The starting design is a 119-residue nanobody directed at an OmpA-like domain-containing protein from Acetobacteraceae.

Target sequence: MLKRGFGLSVLILSFATIAVAQEPVPSGKQITRACAGDVDRFCPGVAPGGGRLKACMKKHMSQLSASCFDTLMSALSVLYTLKSDMLFPPGGWQLSDAGKAAIAGIARKLAPTQEHMLYVSGFTDSTPIGPELAAQGIPSNVVLSQRRADEVMHFLISQGVRPNLIAAKGFGDADPIASNATPEGRAENRRVELSLHPL

Starting nanobody: QVQLVESGGGLVQAGGSLRLSCAASGSTFSSDIMGWYRQAPGKQRELVATINSEGTTNYADSVKGRFTISRDNAKNTVYLQMNSLKPEDTAVYYCRHFLIRPRGFRSYWGQGTQVTVSS

This is the structural model for those sequences.
Amino acid sequence: MLKRGFGLSVLILSFATIAVAQEPVPSGKQITRACAGDVDRFCPGVAPGGGRLKACMKKHMSQLSASCFDTLMSALSVLYTLKSDMLFPPGGWQLSDAGKAAIAGIARKLAPTQEHMLYVSGFTDSTPIGPELAAQGIPSNVVLSQRRADEVMHFLISQGVRPNLIAAKGFGDADPIASNATPEGRAENRRVELSLHPL
Amino acid sequence: QVQLVESGGGLVQAGGSLRLSCAASGSTFSSDIMGWYRQAPGKQRELVATINSEGTTNYADSVKGRFTISRDNAKNTVYLQMNSLKPEDTAVYYCRHFLIRPRGFRSYWGQGTQVTVSS
């Protein structure tokens, strides 16, 4: 807590905003160190690789030690969520200027030290595809979201992300993060997510 | 859409107690896991405690036996009872609500509440 008389008291709000900014992604060594005991307890004999150990550990998230839990939350969390309304025109998949700027900023943070696959996941709200989009070769939300995820992936590659360490997939209206019953909830569901693991 | 409001921080003498609260509002989804983090000056933010929707808890080693996390699912509110406070517990305490989805985990942060433990 800052004392009276610091000019930085006004800037505390700015520093608090900065302090809530992006957390680093844990390394494999950090995960191994934090979770070794939990792996022995809950996932004995599960071979690493193929996502098997991750899947087992995810099943036991609420039972993990605090250190392991926090480390896995950081490793398994979505790194960035980008609202589709900012990225694309309605029903479209071409990136806006604002979308390009946001994605370029992300690429500058991720590309220089990238060691793991980056997954670009597209999602929609539950609104069905209309006849105009269907006539353009977009018959479903899965296809629309795939086109959007591909566009984000291609732009990330153009900004320095390695092509062999990135994949894109559309999930349509799967996995809503808010209610599709309200316009606000639907806006939250219309999104592209970036993560370092397939889920 | 989830807005998290923390309260209960303040100044307390070593050996004293405080109770923090964090209420979620504007949510259309219940949190699967609720938790508290803290950040001391010049240090990285660290996990303090978590509780899932069924009441299963986990604690950082540094607070086990002194801190108790609890939740009221009807109010979508999480609490942290902090007893036997030490000067090293001085930090900004942040509430965090987690949404566990098949395609990725999401979380929401509160703005933080200051806890200061004087010797």

All structures and effects described here come from computation and carry no experimental confirmation. Residues are numbered sequentially along each chain, without an antibody numbering scheme.

The nanobody sits across neighbouring patches of the target. Its I33, L47, T50 and F98 gather around target F69 on a helical face, while framework Y37 hydrogen-bonds to target D70. In CDR3, F105 lies against target M73 and L76 and pairs its backbone with V78. Binder R103 rests on target F123, F171 and D175, and binder R106 forms a salt bridge with target E193.

## Candidate 1: R103V+Y108P

For the R103V+Y108P variant, predicted binding deteriorates. Valine lacks the reach that lets R103 lie across target F123, F171 and D175. Y108 only grazes target I177, but proline there could constrain the CDR3 backbone. The variant has no reliable placement, and either swap could be responsible.

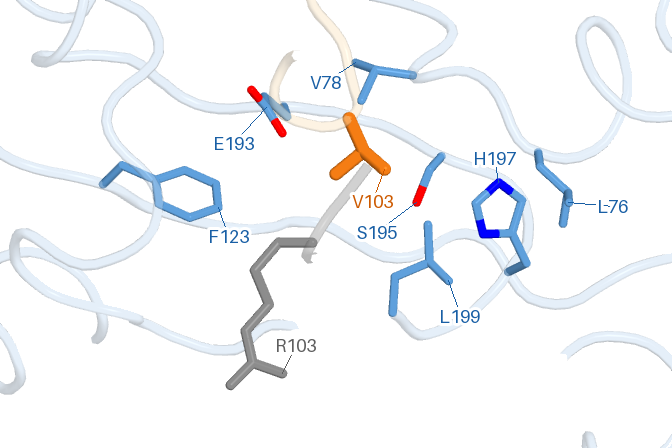
R103V laid onto the earlier pose near target F123, E193 and H197, with the old side chain gray, the new one orange and target residues blue. Each close-up shows one of several predicted models, with close polar atoms joined by dashes; the text counts only contacts that most of the models share.

## Candidate 2: N58F+F98W+P102Y

With N58F+F98W+P102Y in the sequence, affinity is expected to be lower. Binder N58 hydrogen-bonds to the backbone of target L64, F98 touches target F69 and M73, and P102 skims target K58 and D175. Each becomes a larger aromatic residue, so crowding is plausible, although the complex is too uncertain to show it.

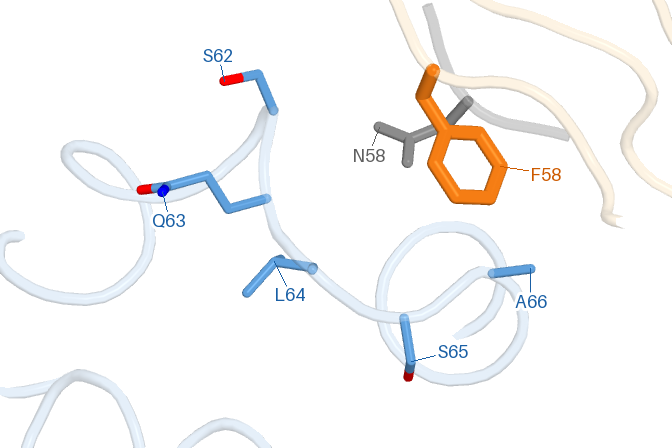
N58F beside target S62, L64 and A66.

## Candidate 3: F29V+G104D

Introducing F29V+G104D decreases predicted affinity, and no dependable pose emerges. Valine offers less surface than F29 presents to target I177 and A178. At binder position 104, aspartate replaces a flexible glycine lying near target V78 and L199, where a charge may be unwelcome.

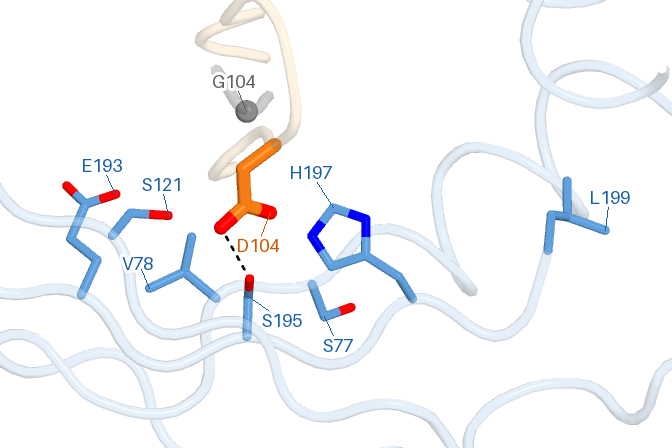
G104D with target V78, E193 and L199.

## Candidate 4: T28N+R103Y

The T28N+R103Y variant is predicted to associate about as readily as the starting design. Binder position 28 makes no lasting contact in either form. The pose shifts: Y103 keeps target F171 but exchanges F123 and D175 for Y119 and H197, while binder F105 leaves target K58. These changes appear to balance, and the starting design is retained.

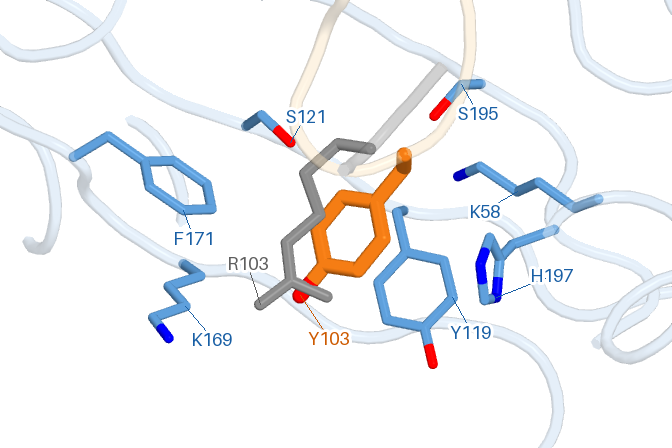
R103Y near target Y119, F171 and H197, with the old binder laid onto the new pose.

## Candidate 5: I33Y+Y108R

Per the model, I33Y+Y108R probably enhances recognition of the target. Where I33 touches only target F69, tyrosine also reaches M61 and S62 and hydrogen-bonds to the S62 backbone. R108 finds no stable partner, so the contacts point to Y33 without isolating it. Binder P102 gains a backbone hydrogen bond to target K58, while binder N52 loses target S62. Both swaps are carried forward.

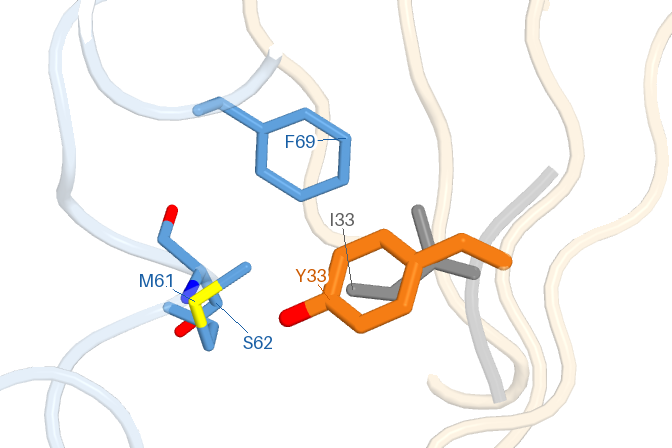
I33Y with target M61, S62 and F69.

## Candidate 6: N58W+R101G

With N58W+R101G, predicted binding deteriorates sharply, leaving no credible pose. Tryptophan puts a bulky ring where binder N58 bonds to the target L64 backbone. Glycine removes the R101 side chain from target D175 and I177 and may loosen the loop. Any relief of repulsion from nearby target R191 seems insufficient to compensate.

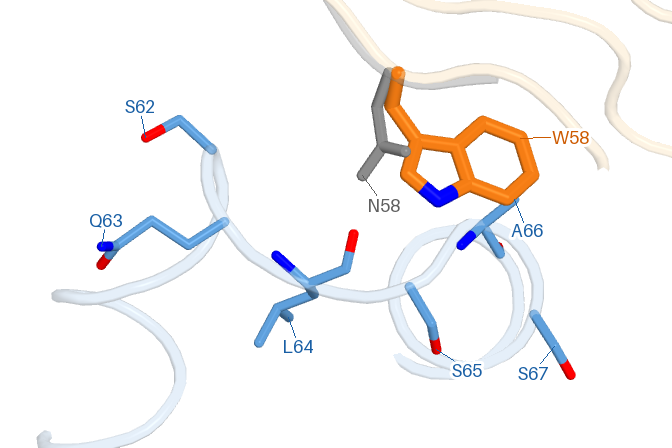
N58W laid onto the earlier pose beside target S62, L64 and A66.

## Candidate 7: R96K+G104V+F105Y

Once R96K+G104V+F105Y is present, computed affinity is much lower. Binder R96 has only marginal contact with target D70, but F105 nestles against target K58, M73 and L76 and shares backbone hydrogen bonds with L76 and V78. An added hydroxyl, or a branched residue replacing the adjacent glycine, could disturb this pairing. The placement is too uncertain to tell.

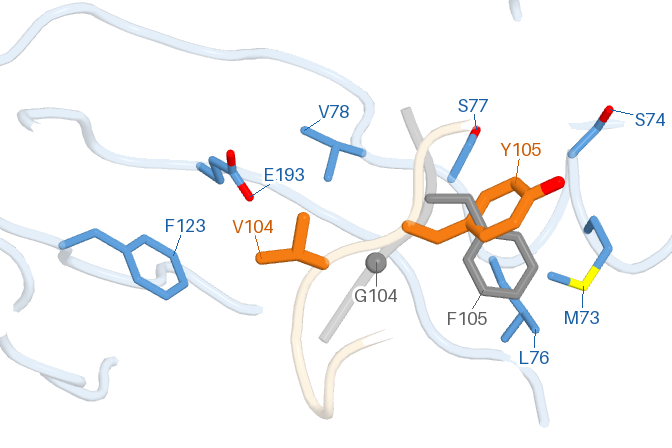
F105Y and G104V near target M73, L76 and V78.

## Candidate 8: F98I+L99R

Introducing F98I+L99R greatly decreases predicted affinity, and the binder has no settled position. Isoleucine removes the ring that meets target F69 and M73, while arginine puts a charge where L99 touches target I177. Both swaps plausibly weaken nonpolar packing.

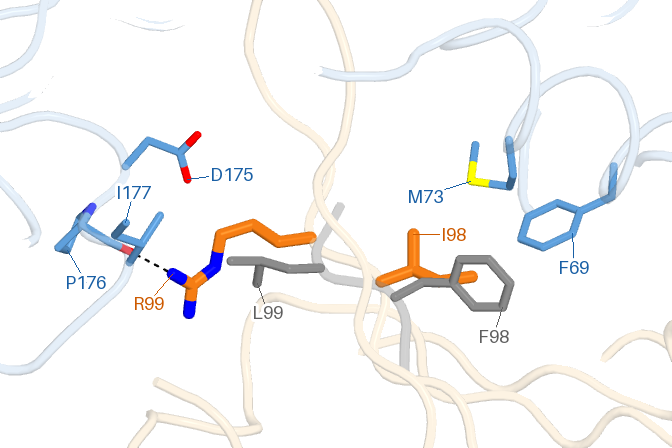
F98I and L99R near target F69, M73 and I177.

## Candidate 9: Y33D+I100Y+R103S

The Y33D+I100Y+R103S variant is expected to associate far less readily than the best design so far. Aspartate replaces the ring lying against target M61, S62 and F69. Tyrosine enlarges the residue touching target M73, and serine shortens the one touching target F123 and F171. Without a trustworthy pose, this candidate cannot separate their effects.

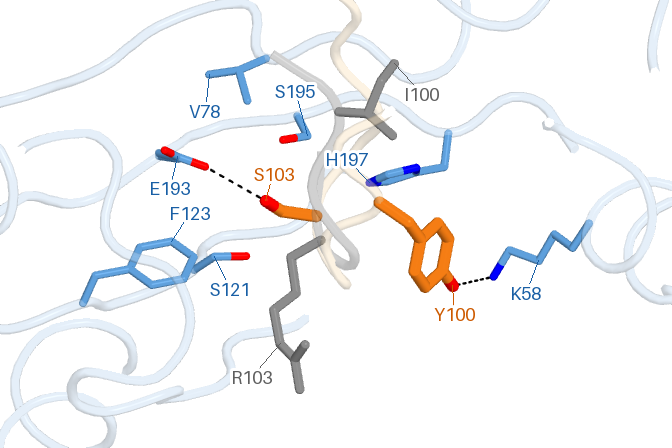
R103S and I100Y with target K58, F123 and E193.

## Candidate 10: P102L

In the model, P102L probably impairs recognition. Leucine keeps the contact with target D175, adds F171, and bonds through its backbone to D175 instead of target K58. Binder I100 also loses target M73. The exchange appears unfavorable in this loop, where R103 already lies against target F171. The swap is not kept.

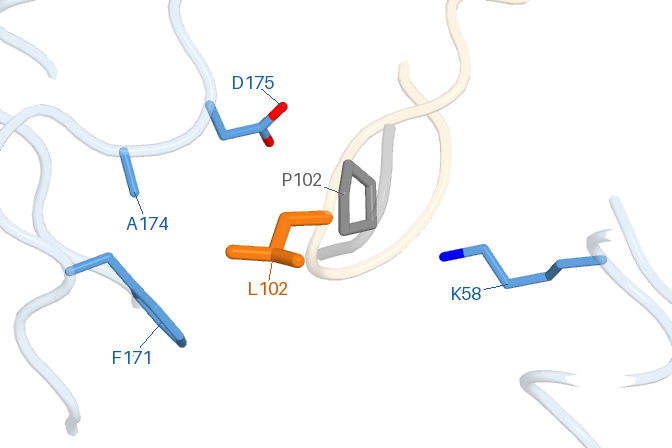
P102L with target K58, F171 and D175.

## Candidate 11: F98Y+P102L+R103S

For the F98Y+P102L+R103S variant, predicted binding improves. L102 again meets target F171 and D175. S103 gives up the arginine's contacts with target F123 and F171, hydrogen-bonding instead to E193 and, through its backbone, to S195. Y98 retains target M73 but not F69. Binder Y33 gains target M73, while binder I100 and F105 lose target M73 and K58, respectively.

Because P102L alone scores worse, its value depends on context. A small polar neighbour may leave leucine room at target F171, though F98Y may also contribute. All three swaps are carried forward.

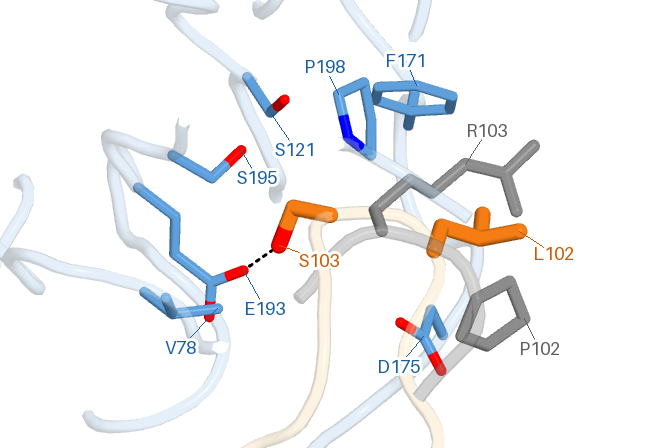
R103S and P102L with target F171, D175, E193 and S195.

## Candidate 12: Y33D

With Y33D alone, affinity is predicted to be much lower, and no reliable complex forms in the model. Y33 now lies against target F69 and M73, a nonpolar surface poorly suited to a short, charged side chain. This swap could by itself account for the result of candidate 9.

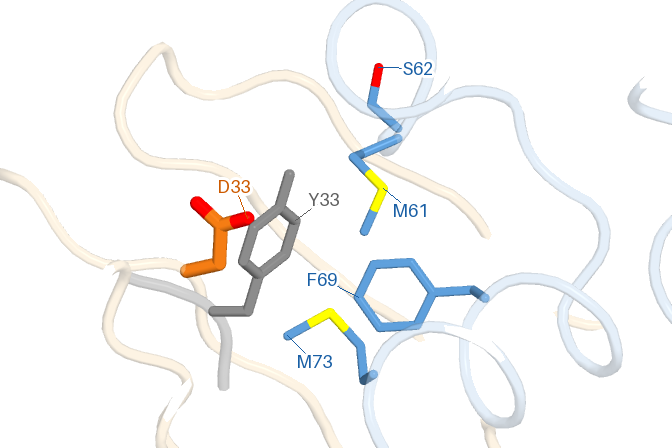
Y33D beside target F69 and M73.

## Candidate 13: S107R

Introducing S107R increases predicted affinity. Serine has no persistent partner, whereas arginine reaches far enough to form a salt bridge with target E23 and a hydrogen bond with target S77. Binder W109 also gains a hydrogen bond to target E23, and binder F105 now touches target S77. The long, positive side chain appears to extend the interface, and it is kept.

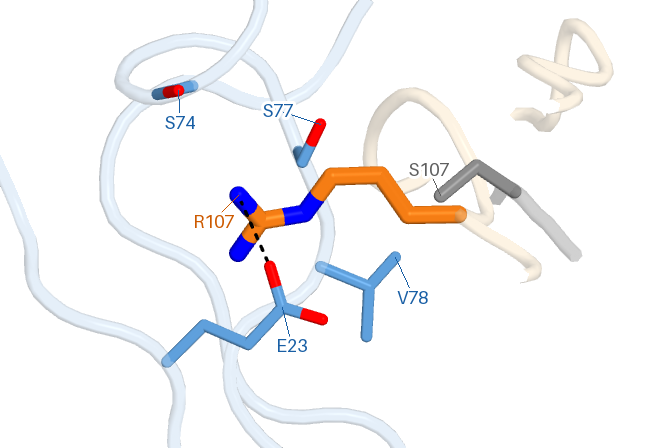
S107R with target E23, S77 and V78.

## Candidate 14: N58Q+I100W

The N58Q+I100W variant is modelled as associating less readily than the best design so far. Q58 keeps the hydrogen bond to the target L64 backbone and adds one to S62. W100 rests on target K58, whereas isoleucine brushes target L199. However, binder L102 loses its backbone pairing with target L199, and binder L47 loses target D70. These losses may outweigh the local gains.

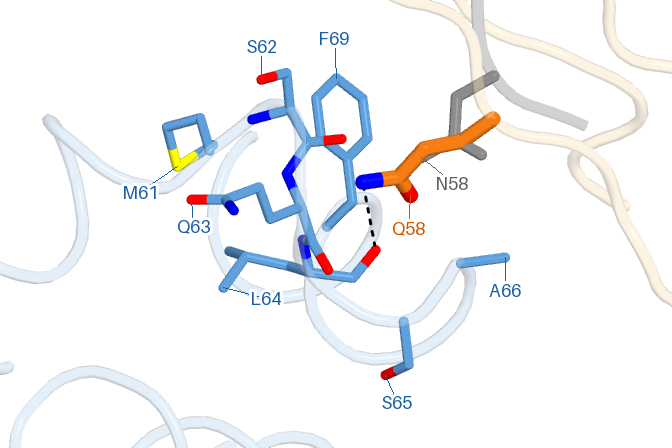
N58Q with target S62, L64 and F69.

## Candidate 15: N58L

Per the model, N58L probably enhances recognition. Leucine surrenders the hydrogen bond to the target L64 backbone and instead fits against target S62, A66 and F69. Moderate nonpolar bulk seems to suit this helical patch. The earlier phenylalanine, tryptophan and glutamine all come with other swaps, so they are not clean comparisons. L58 is carried forward.

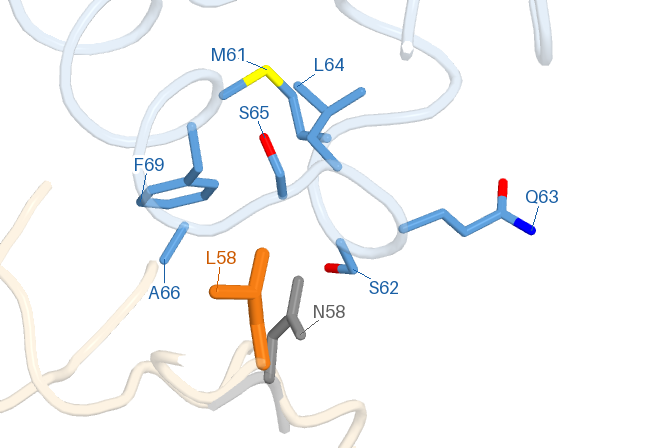
N58L with target S62, A66 and F69.

## Candidate 16: T56S+R108Y

For the T56S+R108Y variant, predicted binding improves. Serine touches target S62 more lightly than threonine does, and binder position 108, restored to its starting tyrosine, has no consistent contact before or after. The contacts do not explain the gain. Both swaps are kept.

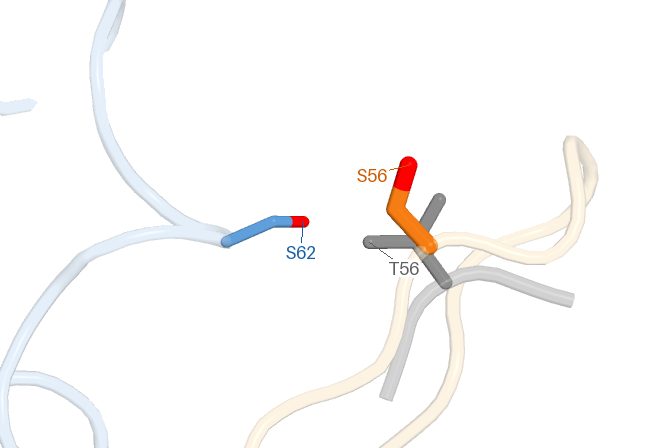
T56S beside target S62.

## Candidate 17: T57R

Once T57R is in the sequence, expected affinity is essentially unchanged. Both threonine and arginine only graze target S62, so the new charge has no evident partner. Binder L47 loses target D70 with little apparent consequence. The swap is not adopted.

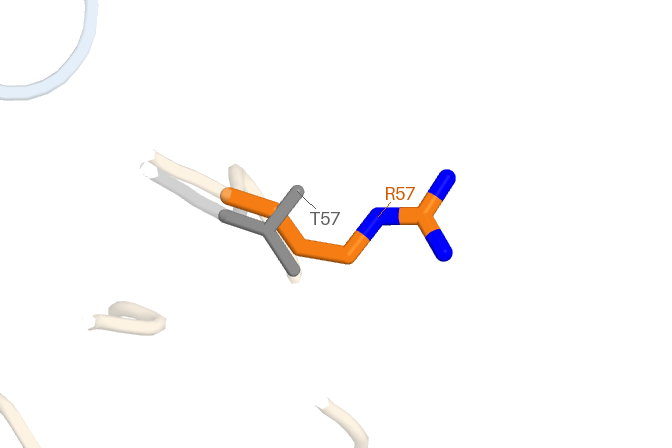
T57R, with no target residue close enough to be drawn.

## Candidate 18: L102P+R107S

Introducing L102P+R107S, which restores both starting residues, greatly decreases predicted affinity. Proline still touches target F171 and D175 but loses F123 and the backbone hydrogen bonds to D175 and L199; unlike leucine, it has no backbone NH to donate. Serine loses the arginine's links to target E23, S77 and V78. Binder I100 also leaves target L199, and binder S103 loses its bond to target S121 and its packing against E193. Neither reversion is kept.

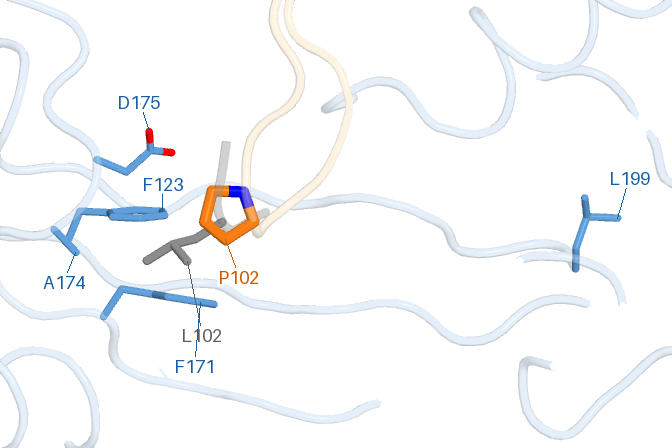
L102P with target F123, F171, D175 and L199.

## The resulting design

The best design overall is candidate 16, which carries I33Y+T56S+N58L+F98Y+P102L+R103S+S107R. It is predicted to bind far better than the starting design, with a confidently modelled interface.

Final sequence: QVQLVESGGGLVQAGGSLRLSCAASGSTFSSDYMGWYRQAPGKQRELVATINSEGSTLYADSVKGRFTISRDNAKNTVYLQMNSLKPEDTAVYYCRHYLIRLSGFRRYWGQGTQVTVSS

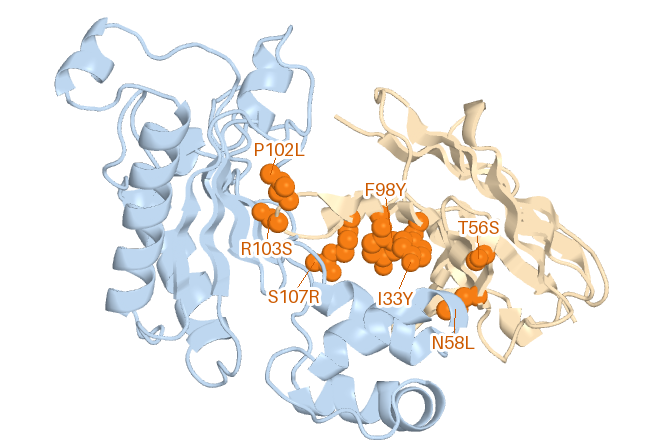
The whole final complex, with the target pale blue, the binder pale orange and side chains that differ from the start as orange spheres.

## What the predictions favor

On the helical face around target A66, F69 and M73, the predictions favor nonpolar coverage: tyrosine at binder position 33, leucine at 58, and an aromatic ring at 98. Framework L47 and T50 complete this patch, and Y37 hydrogen-bonds to target D70.

In CDR3, they favor leucine at 102 against target F123 and F171, together with a small polar serine at 103 bonding to target S121, E193 and S195. Backbone pairing runs from binder L102 to target L199 and from binder F105 to target L76 and V78. Arginines meet the target's acidic residues: R101 pairs with D175, R106 with E193, and R96 and R107 with E23. Of these, only R107 is tested alone.

The clearest things to avoid are aspartate at binder position 33 and leucine at 102 without its accompanying swaps. Replacing G104 or F105, removing R101, putting charge at 99, or placing large rings at 58 or 100 also accompanies weaker predicted binding, but only in combined swaps, so those cautions are less certain.